# Mutating a two-helix minibinder against a bacterial acyltransferase

The surface covered by this binder lay at the N-terminus of an acyltransferase from Gammaproteobacteria. There, a short helix ran into a loop and then a strand, displaying methionine, leucine, isoleucine and valine side chains among polar groups.

The target sequence: MSIQNLAPLLVVGESTGSINLDGAEDFHAALSSMVGQAQSTVMLFTQELDPELYDQAEFIKAVSDTARSNKRCEIHILICNSSKVARSGHRLIELQKRLSSAIKIHNIPDTEPANNGEFVIVDGIAITHRFSMGFMQGSCEFKSPSEAQKKARYFDRVWRASSPCQEFRRLGI

The starting binder, 65 residues forming two helices: SEELEAELEALIEEARELKAEVQAYEAMLAADPGNGPIQRSLRRARRRFAAVTNKMIRVYKLMQQ

This is the structural model for those sequences.
Amino acid sequence: MSIQNLAPLLVVGESTGSINLDGAEDFHAALSSMVGQAQSTVMLFTQELDPELYDQAEFIKAVSDTARSNKRCEIHILICNSSKVARSGHRLIELQKRLSSAIKIHNIPDTEPANNGEFVIVDGIAITHRFSMGFMQGSCEFKSPSEAQKKARYFDRVWRASSPCQEFRRLGI
Amino acid sequence: SEELEAELEALIEEARELKAEVQAYEAMLAADPGNGPIQRSLRRARRRFAAVTNKMIRVYKLMQQ
């Protein structure tokens, strides 16, 4: 039994307990459910915007629906190394270009200390965390305001020092 | 175990039914916002939903051990 049957029933800010994620399908279920419930913020801290996690139909739909249905929701993405997806393409990048007021992608500055973390925070309350880029293992918690707020403050500090990804900007806009 | 799997399946089904019940009361209340009996039914359904989903998570975590 995997999380796939549970995730649609979990509620950001209400469902308690950490759930282990094992394999890409567990992440897809957790991420699509969590992001689809966002009311104010989605913060994605990623190394390379792994297509196996983030270039997937259910995740793209969750981001698109959230961005279109809630104009006040800000979707911010910090990426360490954008060159790989810039060469190969990525549906989340295509979506950002169409919804540029809601979705922003910035490079993590070279001056930041190394951080191998990969996480998504929704509304400063919920968190999905991938432990290591080389493995599809992690956890999610739909109500963890202390942990989520701590990581959100870190994300905000890095965001303020970051700059938009040049590789994804349209010329003349 | 088979017992935990059966319990989890029952909790998931109960949670789905309660989610539908909550959504139905929310729609009724949107059409009639001052309805006291509907407000009370919605609060009760939400409490039951939260209790079932939190137990569902606890059972799922036991299965992961």

Every structure and every effect on binding described here came from computation, so each is at best a plausible estimate and none is a measurement. Each candidate carried one mutation and was compared with the template, meaning the best design up to that point.

## Y60E

Binder Y60, on the second helix, rested against target S2, I3, L6 and I19 and hydrogen-bonded to the backbone of I3. Replacing it with glutamate was predicted to be strongly deleterious. The candidate could not be placed reliably on the target, probably because a smaller, charged side chain was a poor substitute for a ring among nonpolar neighbors.

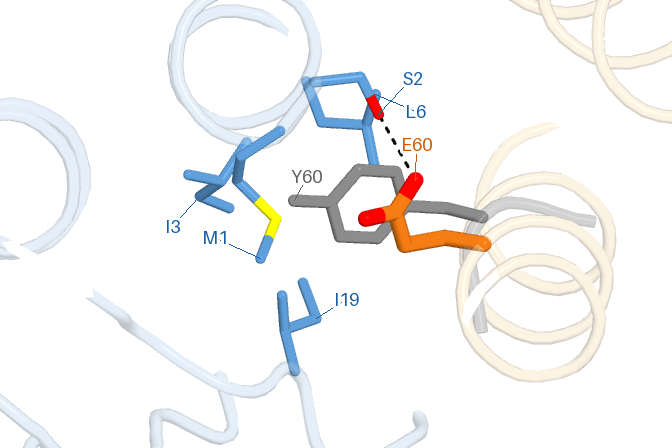
Binder mutation Y60E, with the old side chain in gray, the new one in orange, and target M1, S2, I3, L6 and I19 in blue. The close-ups each come from a single predicted structure, whose polar contacts are dashed; only those that persist from model to model count as bonds in the text.

## I12F

On the binder's first helix, I12 only grazed target N5, L6 and L9. With phenylalanine there, predicted affinity was lower. The ring reached target M1, N5 and L9, and binder T53 gained a hydrogen bond to target S15. However, binder L8 lost target L6, and binder A15 and R16 lost target L9, suggesting that the ring made room for itself at its neighbors' expense.

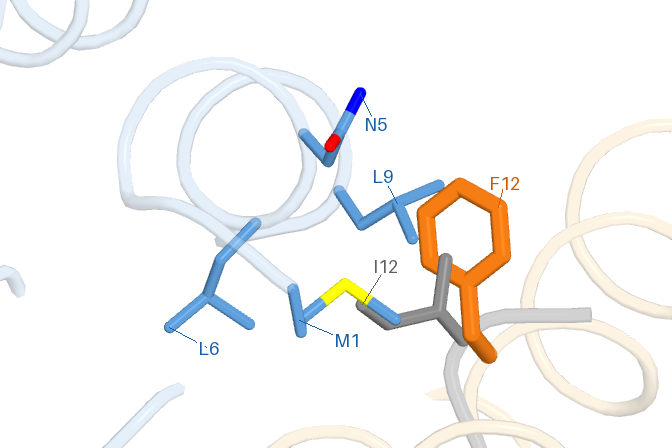
I12F beside target M1, N5, L6 and L9.

## I57W

This candidate put tryptophan in place of binder I57, a second-helix residue nestled among target L10, S15, T16, G17 and I19. Predicted affinity was much lower. Tryptophan kept those partners and added a hydrogen bond to the target's T16 backbone, but binder N54 lost its bonds to T16 and binder L8 lost target L6. The extra bulk may have disturbed the surrounding fit.

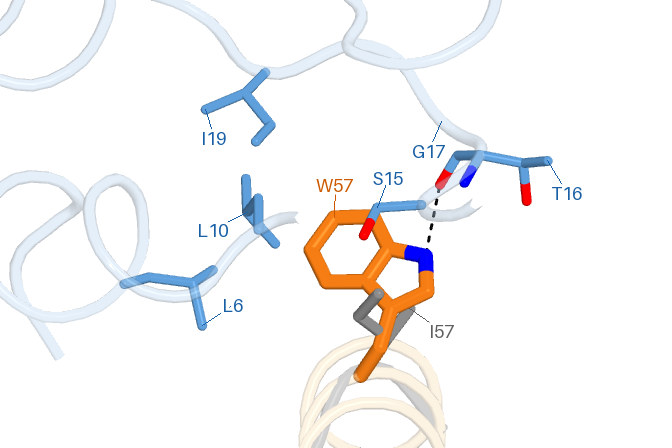
I57W with target L6, L10, S15, T16, G17 and I19, the old binder superimposed on the new pose.

## R58E

Binder R58, on the second helix, had no lasting contact with the target. Reversing its charge with glutamate was predicted to be neutral, and the template was kept. Glutamate found no partner either. Hydrogen bonds from binder N54 to the target's T16 side chain and from binder K61 to the target's S18 backbone disappeared, apparently at little cost.

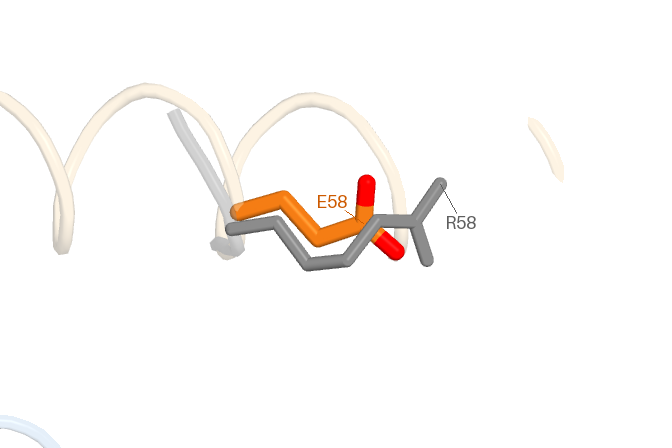
R58E, with no target residue near enough to draw.

## R16P

Proline replaced binder R16, which leaned on target L9 from the first helix. The mutation was predicted to be highly deleterious. Proline still touched L9, while elsewhere binder Q64 lost a hydrogen bond and binder T53 gained one. These contacts explained little. A likelier cause was strain in the helix, since proline lacks the backbone NH that helical hydrogen bonding needs.

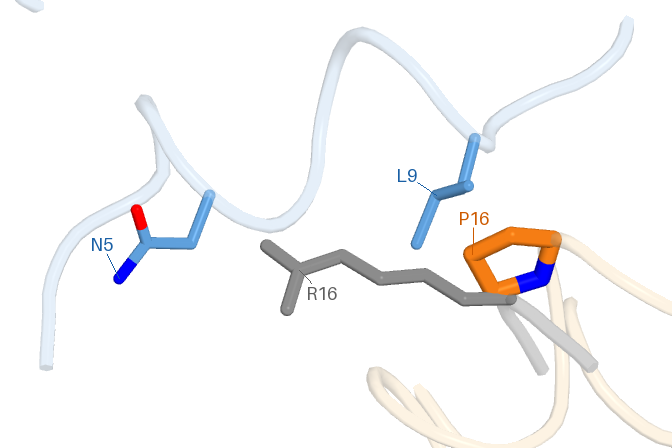
R16P near target N5 and L9.

## I57A

Binder I57, in contact with target L10, S15, T16, G17 and I19, was trimmed to alanine. Predicted affinity fell far below the template's. The remaining methyl group merely brushed target L10 and T16, and binder L8 lost target L6. Alanine presumably left empty much of the space that isoleucine had filled.

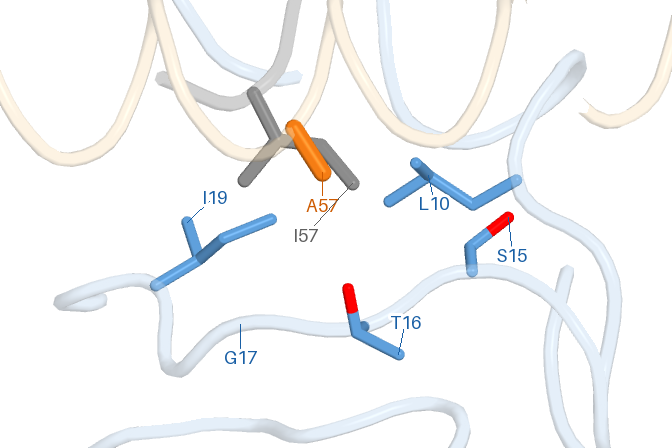
I57A facing target L10, S15, T16, G17 and I19.

## Y60R

Arginine took the place of binder Y60, whose ring covered target S2, I3, L6 and I19. This was predicted to be severely deleterious, and no trustworthy bound arrangement emerged. With both charges faring badly, the likely problem was the loss of an uncharged aromatic surface over a largely hydrophobic patch.

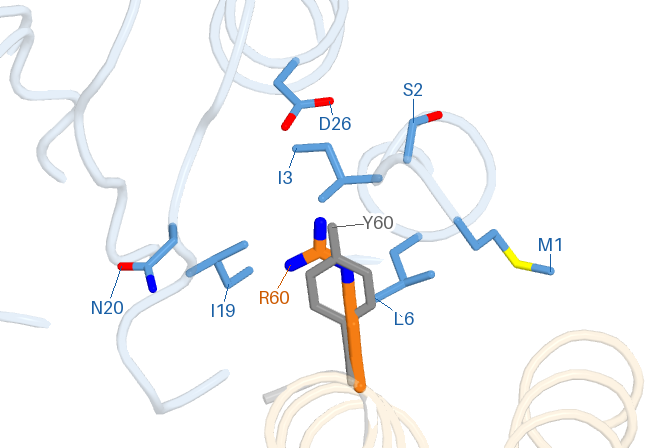
Y60R with target M1, S2, I3, L6, I19, N20 and D26.

## I57L

This candidate exchanged binder I57 for its isomer leucine, opposite target L10, S15, T16, G17 and I19. Its predicted affinity was lower. Leucine held on to target L10, S15 and I19 but lost T16 and G17, while binder K61 and Q64 each loosened their hold. The site appeared sensitive to shape, as leucine branches one carbon farther from the backbone.

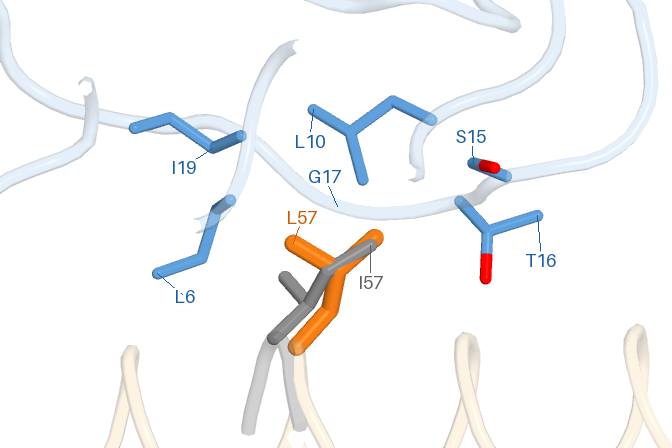
I57L among target L6, L10, S15, T16, G17 and I19.

## L8K

Binder L8, lying against target M1 and L6 from the first helix, became lysine. A large drop in predicted affinity followed. Lysine kept only M1, binder R16 lost target L9, and binder Y60 lost both target S2 and its hydrogen bond to target I3. A charge on this nonpolar face probably unsettled the packing around the target's N-terminal helix.

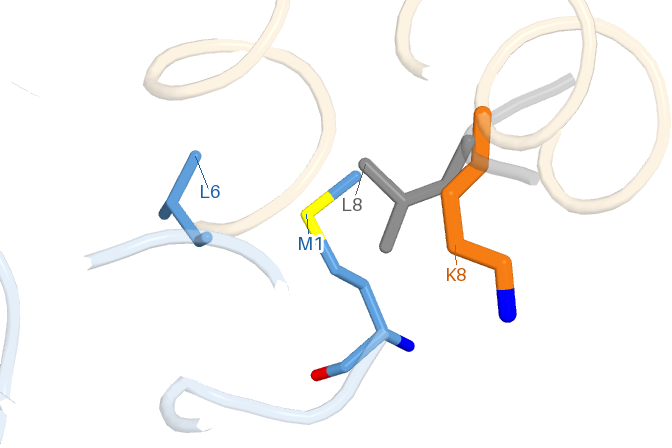
L8K next to target M1 and L6.

## K61R

On the second helix, binder K61 touched target S18 and hydrogen-bonded to its backbone. Arginine in its place was predicted to be beneficial, and this candidate became the template. The contacts were unchanged, so they did not explain the gain. Arginine's broad guanidinium group might have offered better hydrogen-bond geometry while preserving the positive charge.

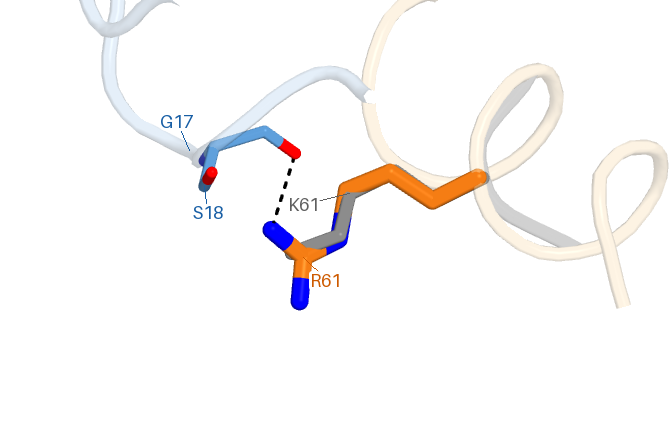
K61R alongside target G17 and S18.

## Y60W

In the K61R template, binder Y60 touched target M1, S2, I3, L6 and I19 and hydrogen-bonded to the I3 backbone. Predicted affinity was higher with tryptophan, so Y60W was carried forward too.

The new ring kept target M1, S2, I3 and L6 but gave up I19 and the hydrogen bond. Binder I12 shifted from target L6 to M1, binder T53 bonded to target S15, and binder R61 and Q64 each lost an interaction. The broader ring may have covered the target's N-terminus well enough to outweigh those losses.

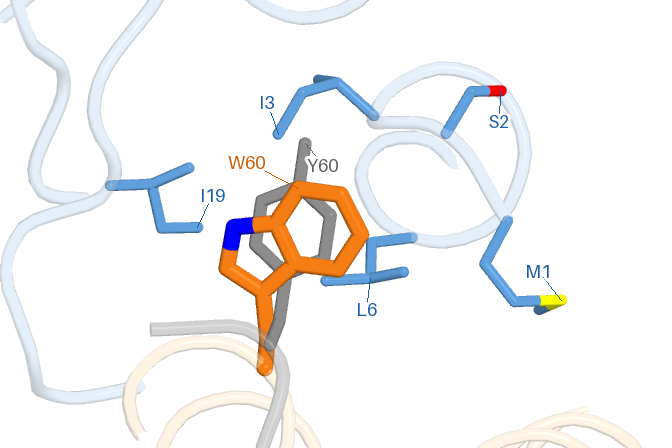
Y60W against target M1, S2, I3, L6 and I19.

## I12P

Binder I12, now resting on target M1 and L9, was changed to proline. The prediction was strongly deleterious, with no dependable placement of the binder. Proline probably distorted the first helix while also removing a useful hydrophobic side chain.

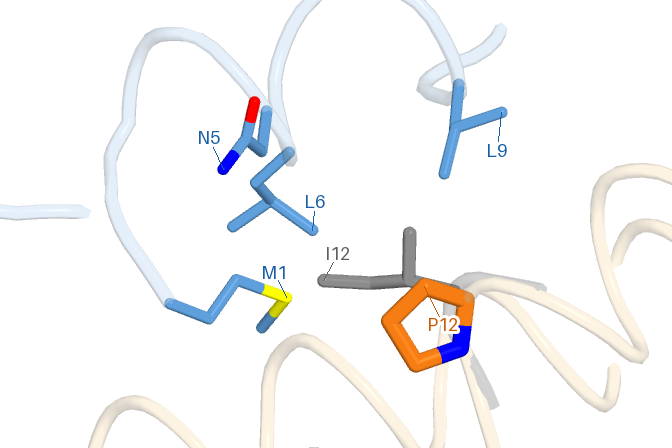
I12P with target M1, N5, L6 and L9.

## E13A

Alanine replaced binder E13, a first-helix residue without a consistent partner on the target. Predicted affinity was essentially unchanged, and the mutation was not kept. Alanine also stayed clear of the target and no other contacts changed, as might be expected of a helix-friendly substitution outside the interface.

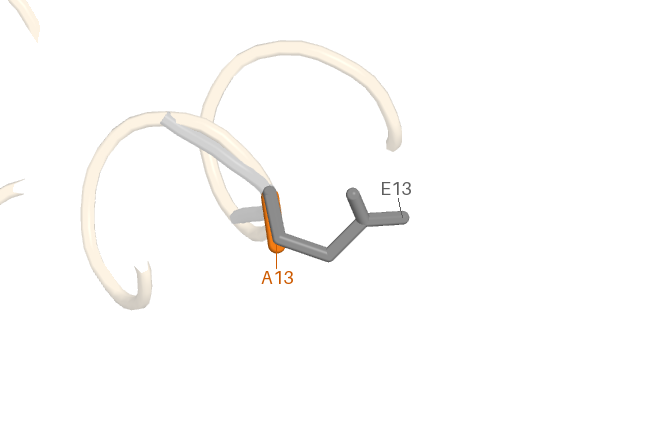
E13A, with no target residue within drawing range.

## I57L on the K61R/Y60W template

Leucine was tried again at binder I57, which still met target L10, S15, T16, G17 and I19. Against this template, predicted affinity was much lower. Target T16 and G17 again dropped out of contact, and binder T53 lost its hydrogen bond to target S15. The earlier template had lacked that bond, which might partly account for the larger penalty.

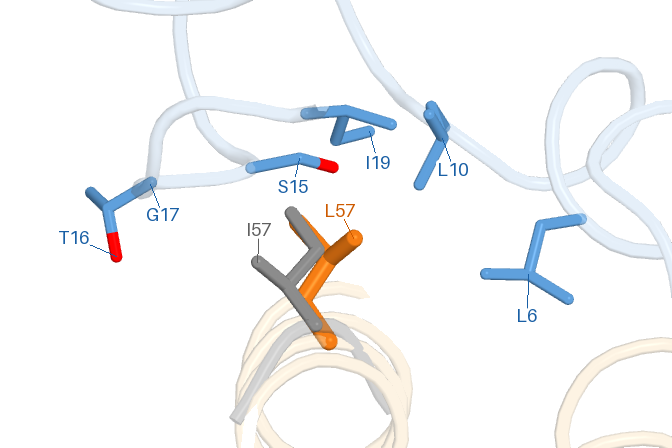
I57L with target L6, L10, S15, T16, G17 and I19 around it.

## I12T

This candidate had threonine in place of binder I12, the neighbor of target M1 and L9. The mutation was predicted to be deleterious. Threonine retained only M1, and binder E9 lost its own contact with that residue. Although branched like isoleucine, threonine was probably too short and polar to reach across to target L9.

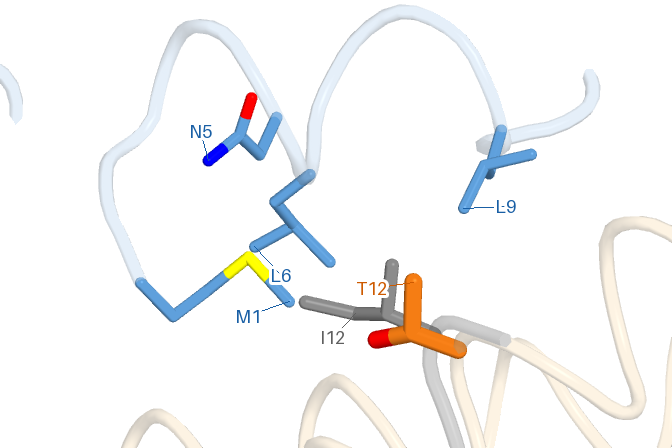
I12T near target M1, N5, L6 and L9.

## A15N

Binder A15, on the first helix, set its methyl group against target L9. Asparagine there was predicted to be highly deleterious, and the bound structure became too uncertain to interpret. A larger, polar side chain may have fitted badly against the leucine, and asparagine also favors helices less than alanine does.

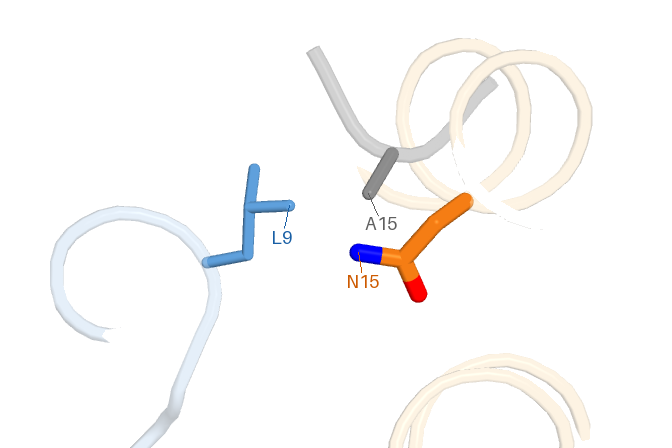
A15N opposite target L9.

## F49R

Arginine was substituted for binder F49, which lay against target V11 from the second helix. Predicted affinity was higher, and the candidate became the template. Arginine kept the V11 contact and formed a salt bridge with target E14, while the backbone of binder A50 gained a hydrogen bond to the same glutamate. Arginine likely suited this mixed surface by combining a nonpolar stem with a charged tip.

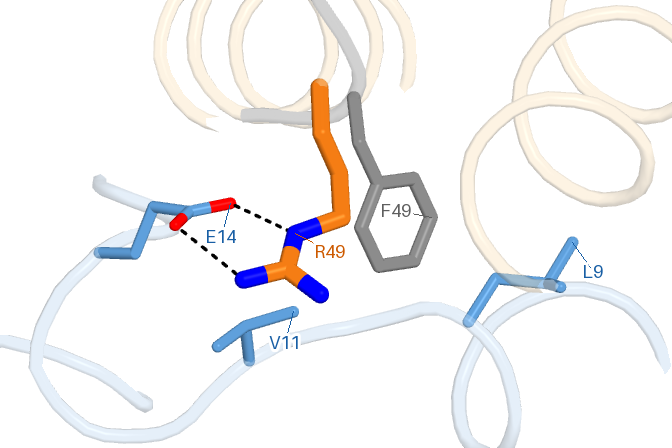
F49R beside target L9, V11 and E14.

## F49R/Y60W/K61R

The best design combined these three mutations, and its predicted affinity was much higher than that of the starting binder.

Its sequence: SEELEAELEALIEEARELKAEVQAYEAMLAADPGNGPIQRSLRRARRRRAAVTNKMIRVWRLMQQ

In the confidently modelled complex, the first helix lay along target M1, P8 and L9, while the second ran across the target's loop and reached its N-terminus. Binder R61 no longer showed a steady contact, leaving its contribution uncertain.

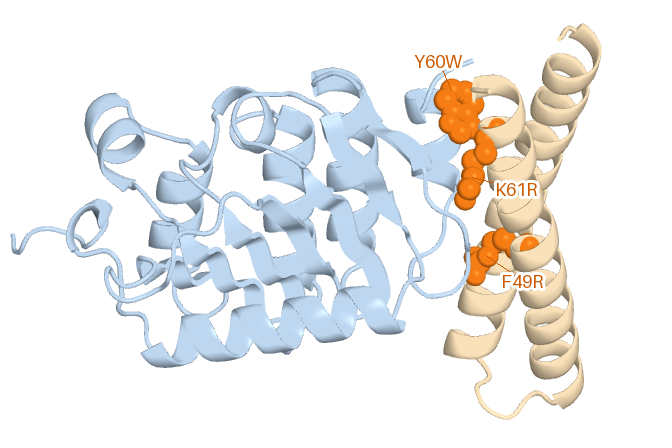
The whole complex, with the target in pale blue, the binder in pale orange and the side chains changed by F49R/Y60W/K61R as orange spheres.

## What this target wants from a binder

The predictions favored two hydrophobic anchors on the binder's second helix. Position 57 did best with isoleucine, ahead of smaller, larger or differently branched residues. Position 60 called for an aromatic ring, with tryptophan preferred to tyrosine. On the first helix, binder L8, I12 and A15 suited the patch around target M1 and L9 better than any replacement tried.

Around this core, the predictions favored arginine at binder position 49, paired with target E14, and at 61, for less obvious reasons. Binder T53 and N54 supplied hydrogen bonds to target S15 and T16, and binder M56 covered target L6 and L9, although none of these was mutated. Binder positions 13 and 58 tolerated the substitutions tested.

The changes to avoid, by these predictions, were a charge at binder position 8 or 60, a bulky ring at 12 or 57, a polar side chain at 12 or 15, and proline within the first helix.